# A nanobody against a DUF3291 protein

The target is a DUF3291 domain-containing protein from Bacteroidota, possibly just one domain of the full protein. Its site combines a helical stretch with nearby strands and loops.

Target sequence: MIVSITKIELNSYLKLIPFFKFNGQIIAELQQANCKKHKVVGSWNGKVWYTMTLWENENDINAFYRNGTHLAAMKQSAKFSSKIESRRIQNEDLIRWKEAKKLFGNN

Starting nanobody: EVQLVESGGGLVQAGGSLRLSCAASGSISSLSIMGWYRQAPGKQRVVVASILNEVYKDYSNSVKGRFTISRDNAKNTVYLQMNSLKPEDTAVYYCWLMQFDGEEYWGQGTQVTVSS

Modelled complex:
């Protein structure tokens, strides 16, 4: 199985409200895709967020990212994020947040 | 399935203070935003302040430095301490909650009236 981890840094002036609405769109898309599990964590100040999804194979991840609704949502993310980074690893289940954050250089 | 109950509104003279409270009940995720909106007569409802958990706070420019938002996650209760009140702060104040998935819930509103 494959774990996809995404780090999202919010703009210093970005309000959390549009970010949570964006999350609602992504969750709805995940429910219609072949995603097995997901979880999320935010930093204490709400500026840095990590999301994690579990997939059977890479084709399912690529189909999700190619989806027109997901592409439209990603274009809107530029209004509230300053940086988005992703990593993919092979694992049979979601990993601990401490290990996931190491993939991004402990930032 | 979230219910919000506001309290603490009322009539106050300019320069005075009020403290609003809002208790939330129901199925509330640990990743939820709570906050306050207000609607002045003849105007649209606008955000006043919001808080994620007990940590990340955001304020509109018109209230920054005068209002303080706080939250007790154990009680699912959000507070708005309103100091140095002005007549332009007169509005119906609505408690508001947004879950991580974007679902929104609103209280019934509490009137705040600031007399000159």
């Amino acid at each position: 199985m494959i774990v996809s981890i995404t780090k999202i840094e919010l703009n210093s002036y970005l309000k959390l409200i549009p970010f949570f609405k964006f999350n609602g769109q992504i969750i709805a898309e995940l429910q219609q895709a072949n995603c097995k599990k997901h979880k999320v964590v935010g930093s204490w100040n709400g500026k840095v967020w990590y999301t994690m999804t579990l997939w059977e194979n890479e084709n399912d991840i690529n189909a999700f990212y190619r989806n027109g609704t997901h592409l439209a949502a990603m274009k809107q993310s530029a209004k509230f994020s300053s940086k988005i980074e992703s990593r993919r690893i092979q694992n049979e289940d979601l990993i601990r947040w401490k290990e996931a954050k190491k993939l991004f250089g402990n930032n | 399935e979230v219910q919000l109950v506001e309290s603490g509104g009322g009539l106050v003279q300019a320069g005075g203070s009020l403290r609003l409270s809002c208790a939330a009940s129901g199925s509330i995720s640990s990743l939820s935003i709570m906050g306050w909106y207000r609607q002045a007569p003849g105007k649209q409802r606008v955000v006043v302040a919001s808080i994620l958990n007990e940590v990340y706070k955001d304020y509109s420019n018109s209230v920054k430095g005068r209002f303080t938002i706080s939250r007790d996650n154990a009680k699912n209760t959000v507070y708005l301490q309103m100091n140095s009140l002005k007549p332009e702060d007169t509005a119906v104040y609505y408690c508001w909650l947004m879950q991580f998935d974007g679902e929104e819930y609103w209280g019934q509103g509490t009137q705040v009236t600031v007399s000159s």

Numbering is sequential along each chain, with no antibody scheme applied. Every structure and binding outcome here is a computational prediction, not a measurement.

At the start, the binder's Ile33 (CDR1) and Trp96, Met98 and Phe100 (CDR3) cover the target's helical face around Ile17 and Phe20. Its Leu31 (CDR1), Leu52 (CDR2) and Phe100 meet target Trp49. Each round alters the running best, initially this starting design.

## CDR3 and the helical face

Round 1. What would you expect p.Met98Phe to do to predicted binding strength, if anything?

Result: It is predicted to weaken it. The binder's Met98 lies against target Ile17, Phe20 and Lys21, whereas the variant cannot be placed reliably. A rigid ring may fit poorly where a flexible chain can adapt.

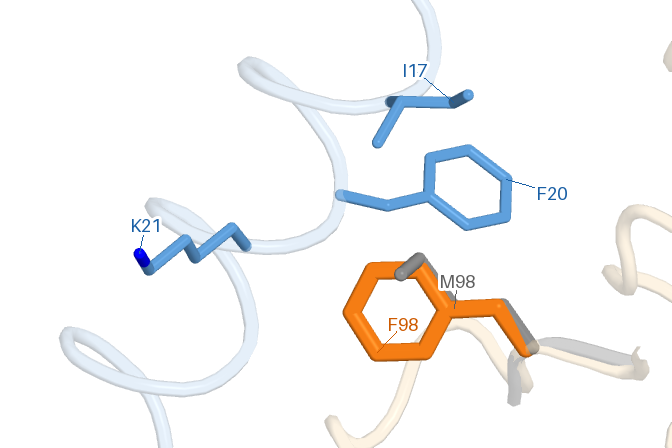
p.Met98Phe beside target Ile17, Phe20 and Lys21, with the old side chain gray, the new one orange and target residues blue. These views use one predicted model apiece and draw its polar contacts as dashes; only those that persist from model to model count as bonds in the text.

Round 2. How do p.Asp58Ser and p.Gly102Arg alter recognition of the target?

Result: Predicted recognition worsens. The binder's Asp58 (CDR2) has no lasting contact, while Gly102 (CDR3) grazes target Phe20, Lys21 and Gly24. The variant's pose is uncertain. Arginine may crowd the helix, though either change could be responsible.

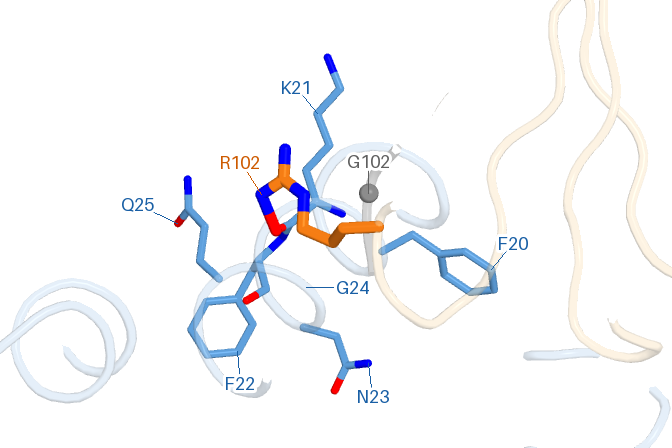
p.Gly102Arg near target Phe20, Lys21 and Gly24.

## CDR1 and CDR3 on the strands and helix

Round 3. How does a binder with p.Leu31Asn and p.Gly102Phe compare with the running best?

Result: It probably underperforms by a wide margin, and no dependable pose emerges. Polar asparagine replaces leucine's hydrophobic contact with target Trp49, while a ring occupies glycine's place beside the helix. Both are plausible costs.

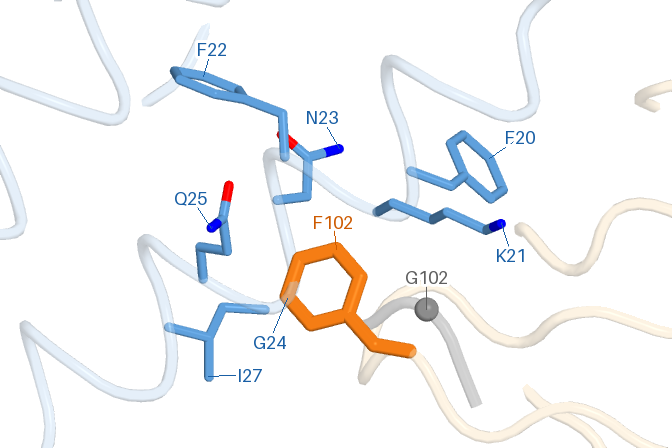
p.Gly102Phe near target Phe20, Lys21 and Gly24, laid onto the earlier design's pose.

Round 4. Is weaker binding predicted with p.Leu31Tyr and p.Asp101Thr?

Result: No, better binding is predicted, and this pair becomes the running best. Tyr31 keeps the contact with target Trp49 and hydrogen-bonds to the target's Gly42 backbone. Thr101 removes a charge while still brushing target Phe20 and Gly24.

Elsewhere, the binder's Phe100 backbone gains a hydrogen bond to target Asn23, and Glu104 forms a salt bridge with target Lys21. The binder's Tyr56 loses a hydrogen bond to the target's Leu14 backbone. Neither change can take sole credit.

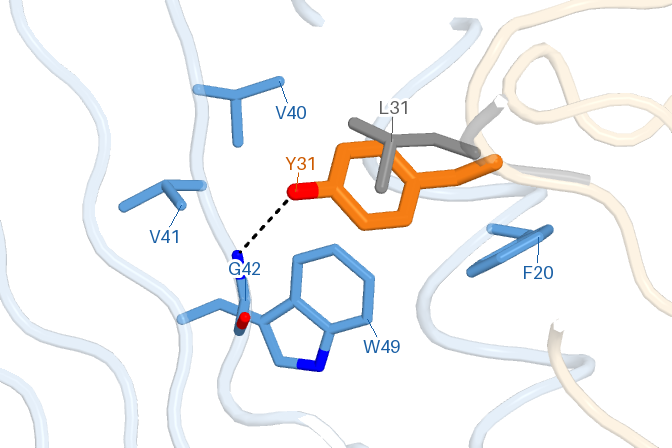
p.Leu31Tyr among target Val41, Gly42 and Trp49.

Round 5. Do p.Thr101Asn and p.Gly102Thr make a weaker or stronger partner?

Result: Much weaker, the prediction suggests. In the running best, Thr101 skims the helix and Gly102 forms a backbone-to-backbone hydrogen bond with target Phe20. The variant has no convincing placement. Branched threonine may hinder the close approach that glycine allows.

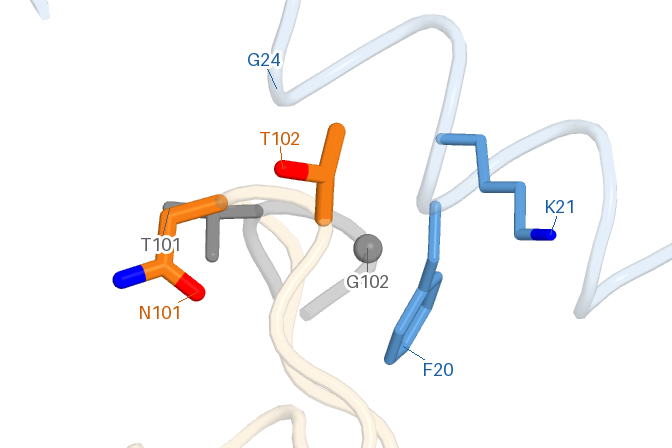
p.Thr101Asn and p.Gly102Thr near target Phe20, Lys21 and Gly24, laid onto the earlier design's pose.

Round 6. What would you expect from p.Met98Ser with p.Glu104Asp?

Result: Much weaker binding is predicted, with the pose left unresolved. Serine offers little of methionine's hydrophobic cover for target Ile17 and Phe20, and the shorter aspartate may not reach target Lys21 as glutamate does.

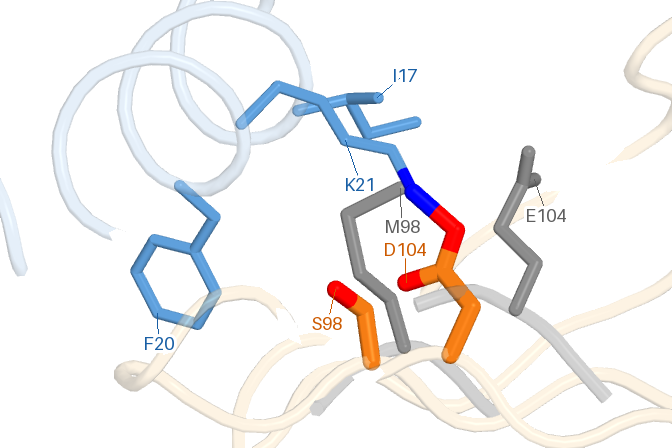
p.Met98Ser and p.Glu104Asp near target Ile17, Phe20 and Lys21.

Round 7. How do p.Ser32Arg and p.Phe100Val alter recognition?

Result: Predicted recognition is about the same, so neither is kept. Arg32 in CDR1, like serine, only skims target Phe20. Val100 retains contact with target Phe20, Val40 and Trp49, and the backbone bond to Asn23, but no longer rests against Asn23.

The binder's Asn53 gains a hydrogen bond to the target's Trp44 backbone, and Thr101 settles against target Ile27. These gains may offset losing the Glu104 salt bridge and Tyr56's contact with target Leu16.

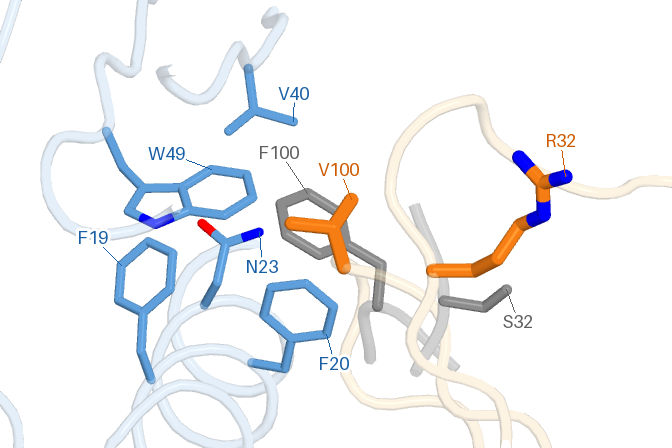
p.Ser32Arg and p.Phe100Val near target Phe20, Asn23, Val40 and Trp49.

Round 8. How does p.Ser30Arg compare with the running best?

Result: It probably matches it and is not kept. Ser30 in CDR1 has no persistent contact, and arginine merely grazes target Val41, suggesting a peripheral position.

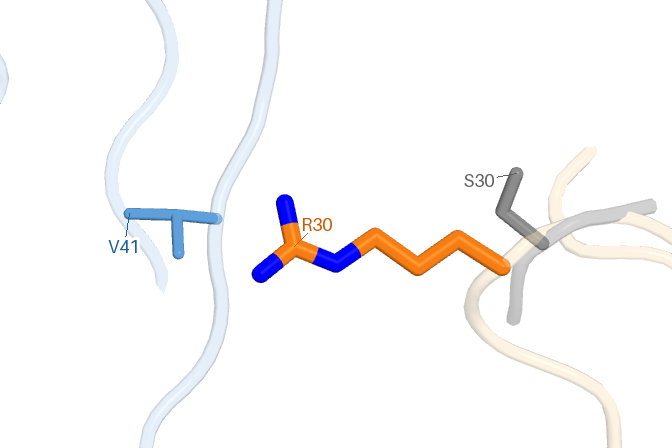
p.Ser30Arg near target Val41.

## CDR3 around target Phe20

Round 9. Is weaker binding expected with p.Gly102Trp and p.Glu104Ser?

Result: Yes, far weaker binding is predicted, and the pose is unreliable. Tryptophan adds bulk where the binder's backbone bonds to target Phe20, and serine cannot form the salt bridge to target Lys21. Round 7 tolerates losing that bridge, so crowding seems the likelier cause.

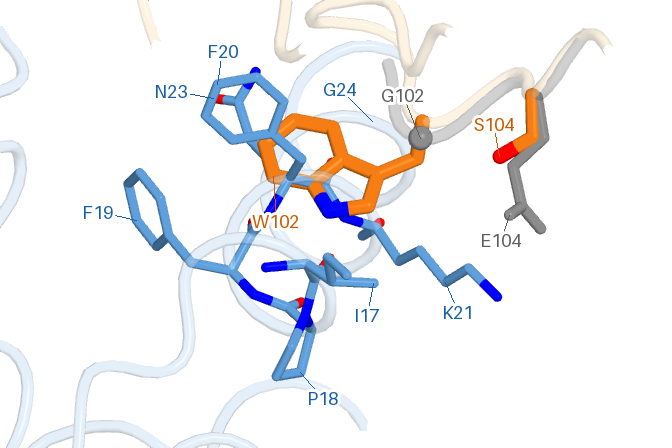
p.Gly102Trp and p.Glu104Ser near target Phe20, Lys21 and Gly24, laid onto the earlier design's pose.

Round 10. Do p.Thr101Leu and p.Gly102Trp make a weaker or stronger partner?

Result: Far weaker, by prediction, again without a trustworthy pose. Both side chains grow where the loop runs close to target Phe20 and Gly24. Added hydrophobic surface probably cannot help without room for it.

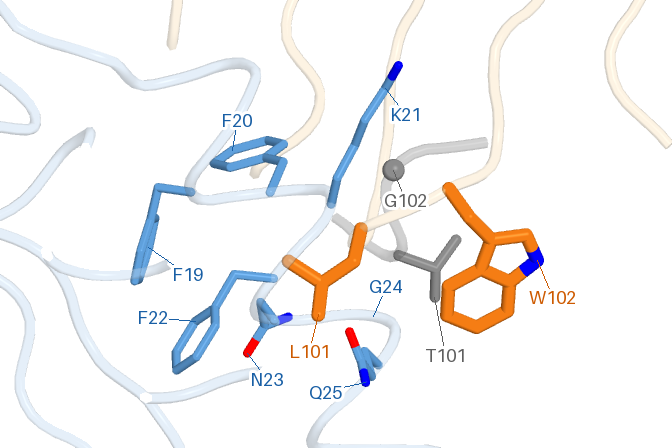
p.Thr101Leu and p.Gly102Trp near target Phe20 and Gly24, laid onto the earlier design's pose.

Round 11. What would you expect p.Met98Phe to do now that the binder carries Tyr31 and Thr101?

Result: It is predicted to weaken binding greatly. Methionine still nestles against target Ile17, Phe20 and Lys21, and phenylalanine again leaves the placement uncertain. Agreement across both backgrounds suggests that shape matters here as well as hydrophobicity.

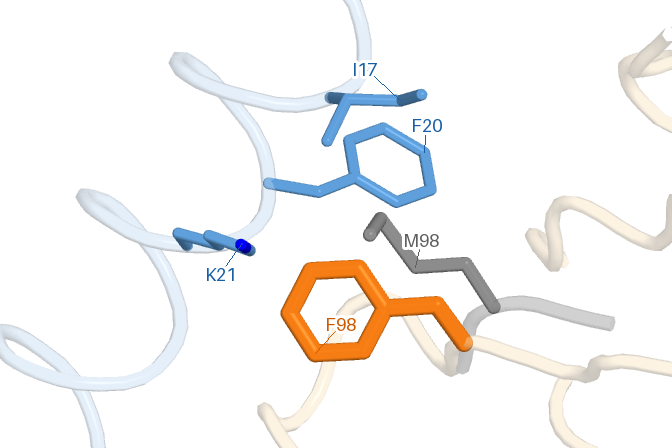
p.Met98Phe beside target Ile17, Phe20 and Lys21.

Round 12. How does p.Phe100Pro alter recognition?

Result: Predicted recognition improves, and Pro100 joins the running best. The smaller ring still meets target Phe20, Val40 and Trp49. It no longer leans on target Asn23, but the backbone hydrogen bond to that residue survives.

In CDR2, Asn53 and Tyr56 now lie against target Trp44, with Asn53 also bonding to its backbone. The Glu104 salt bridge and Tyr56's contact with target Leu16 disappear. Proline may fill the hydrophobic patch compactly while holding CDR3 in a useful shape.

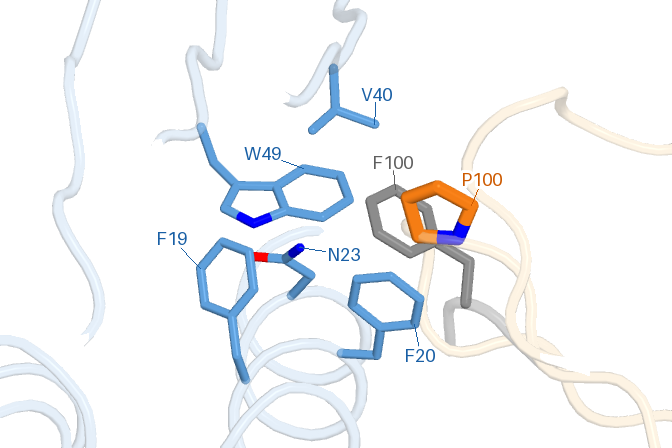
p.Phe100Pro among target Phe20, Asn23, Val40 and Trp49.

Round 13. How does a binder with p.Asp58Leu and p.Pro100Arg compare with the running best?

Result: It probably underperforms substantially. Leu58 adds target Tyr13 to the Leu14 contact that Asp58 now makes. Arg100 keeps target Phe20 and Val40 but loses Trp49. The binder's Asn53 lets go of target Trp44, and Thr101 loses a backbone-to-backbone hydrogen bond it now has with target Gly24. A long, charged residue may suit this hydrophobic patch poorly, although its effect is not isolated.

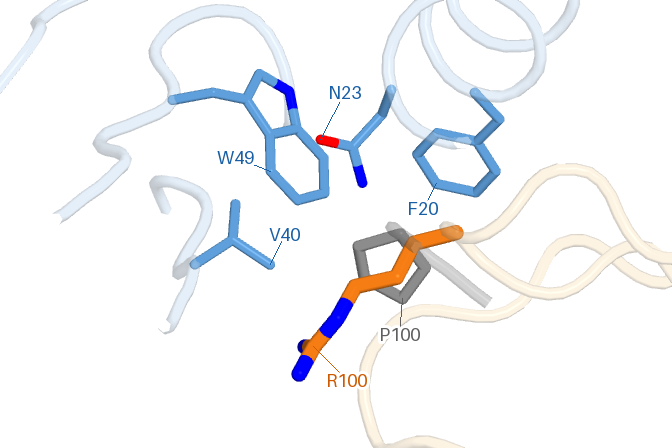
p.Pro100Arg near target Phe20, Asn23, Val40 and Trp49.

Round 14. Is weaker binding predicted with p.Pro100Val?

Result: Yes, weaker binding is predicted. Valine keeps target Phe20 and Val40 but misses Trp49. The binder's Ile33 gains contact with target Ile17, yet Asn53 releases target Trp44 and Thr101 loses its bond to target Gly24. Since valine is also compact and nonpolar, proline's advantage may lie in its backbone constraint.

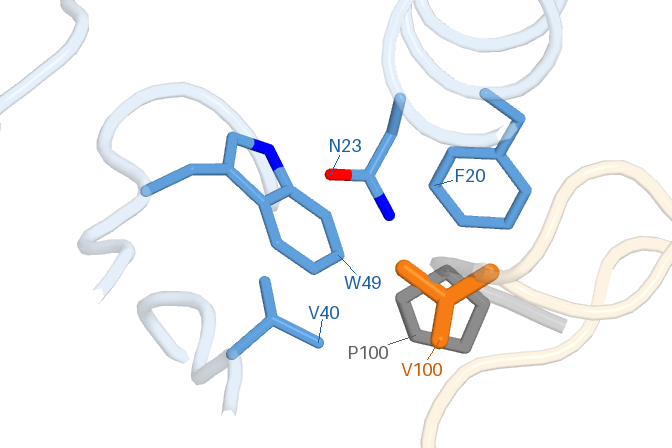
p.Pro100Val near target Phe20, Asn23, Val40 and Trp49.

## CDR1, CDR2 and the strand-and-loop surface

Round 15. Does p.Ser30Arg make the Pro100 binder a weaker or stronger partner?

Result: Neither, the prediction suggests, so Ser30 stays. Serine and arginine alike make no sustained contact with the target here, consistent with round 8.

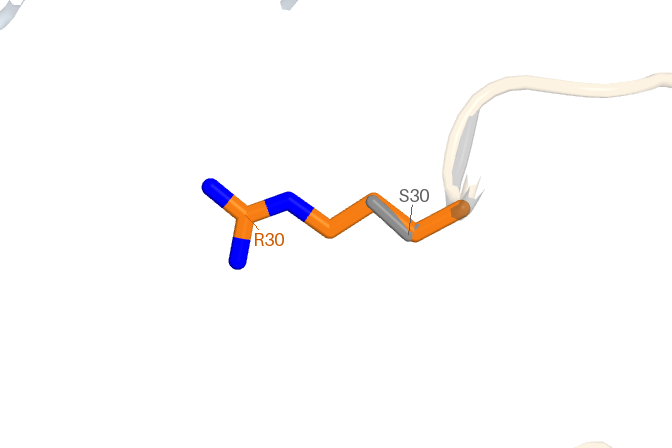
p.Ser30Arg, with no target residue close enough to be drawn.

Round 16. What would you expect from p.Tyr31Leu with p.Leu52Phe?

Result: Stronger binding is predicted, and both changes enter the running best. The restored Leu31 gives up tyrosine's hydrogen bond but still covers target Val41, Gly42 and Trp49. Leu52 meets only target Leu16, whereas Phe52 also reaches Asn45, Gly46 and Trp49. The binder's Ile33 picks up target Ile17.

The broader aromatic contact is a plausible source of the gain, though the changes are not tested separately. The hydrogen bond to target Gly42 appears dispensable.

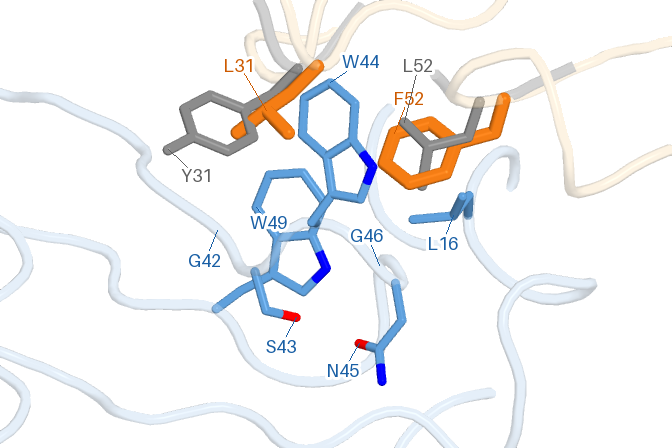
p.Tyr31Leu and p.Leu52Phe near target Leu16, Gly42, Asn45, Gly46 and Trp49.

## CDR3 and CDR2 across the site

Round 17. How does p.Pro100Gly alter recognition?

Result: Predicted recognition worsens sharply. Glycine preserves the backbone bond to target Asn23 but loses the contacts with target Phe20, Val40 and Trp49. The bond alone seems unable to compensate for an uncovered patch and a more flexible loop.

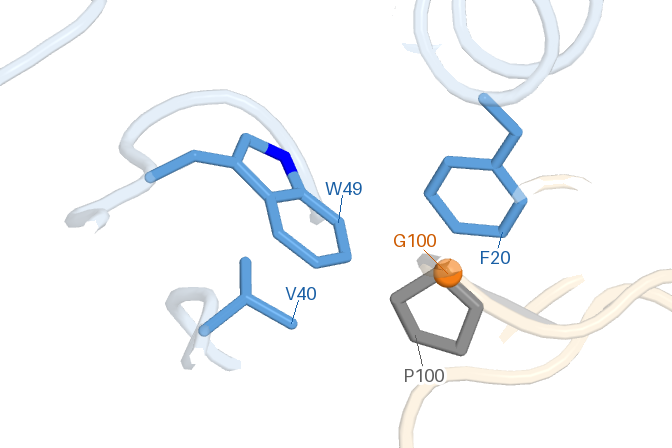
p.Pro100Gly near target Phe20, Val40 and Trp49.

Round 18. How does a binder with p.Tyr56Leu and p.Gln99Leu compare with the running best?

Result: It probably matches it, and neither change is kept. Leu56 meets target Tyr13 and Asn45 as tyrosine does, and Leu99 brushes target Phe20 as glutamine does. The binder's Phe52 loses contact with target Asn45 at no evident cost. Both altered positions seem tolerant.

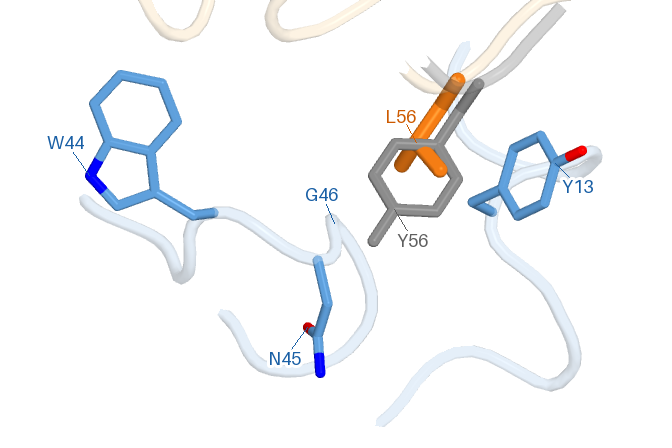
p.Tyr56Leu near target Tyr13, Trp44 and Asn45.

Round 19. Is weaker binding expected with p.Pro100Arg and p.Gly102Ala?

Result: Yes, far weaker binding is predicted. Arg100 retains proline's contacts this time, and Ala102 grazes target Lys21 as well as Phe20 and Gly24. However, Thr101 loses its backbone bond to target Gly24, and Leu31 parts from target Gly42. These modest losses do not fully explain so large a drop.

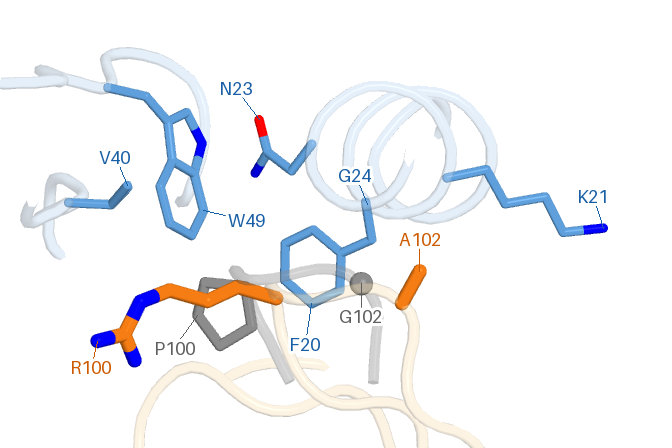
p.Pro100Arg and p.Gly102Ala near target Phe20, Gly24, Val40 and Trp49.

## The complex as a whole

The best design overall comes from round 16 and differs from the start by p.Leu52Phe, p.Phe100Pro and p.Asp101Thr. It is predicted to bind far better than the start, and its interface is modelled with confidence.

Final nanobody: EVQLVESGGGLVQAGGSLRLSCAASGSISSLSIMGWYRQAPGKQRVVVASIFNEVYKDYSNSVKGRFTISRDNAKNTVYLQMNSLKPEDTAVYYCWLMQPTGEEYWGQGTQVTVSS

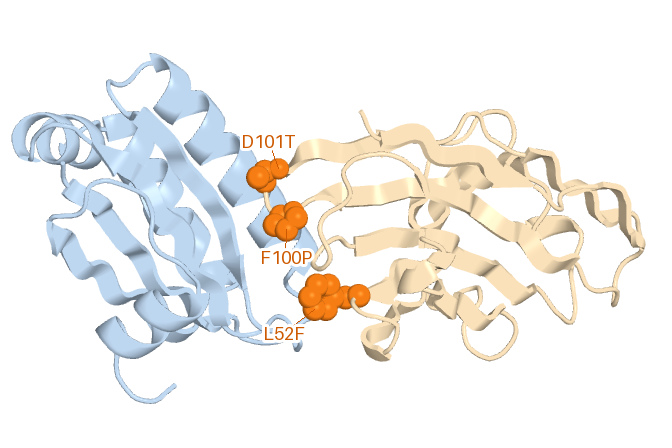
The final complex, with the target pale blue, the binder pale orange and side chains that differ from the start as orange spheres.

## What this target wants from a binder

The predictions favor close hydrophobic cover of target Phe20, Val40 and Trp49, with proline at binder position 100 outperforming phenylalanine, valine and glycine. Along the helix, they favor flexible Met98, alongside the untested Ile33 and Trp96. Small, uncharged Thr101 fits beside target Ile27, and the CDR3 backbone bonds to target Asn23 and Gly24.

Around target Trp49, the favored binder has leucine at 31, where tyrosine also serves, and aromatic Phe52 reaching from target Leu16 to the Asn45–Gly46 loop. Its Asn53 bonds to the target's Trp44 backbone, while Tyr56 and Asp58 meet target Tyr13 and Leu14. Binder positions 30, 32, 56 and 99 appear tolerant but offer no gain with the residues tried.

The predictions argue against phenylalanine at 98 and against glycine or valine in place of Pro100. They also discourage arginine at 100 and any replacement of Gly102: every such variant fares worse, although each carries a second change.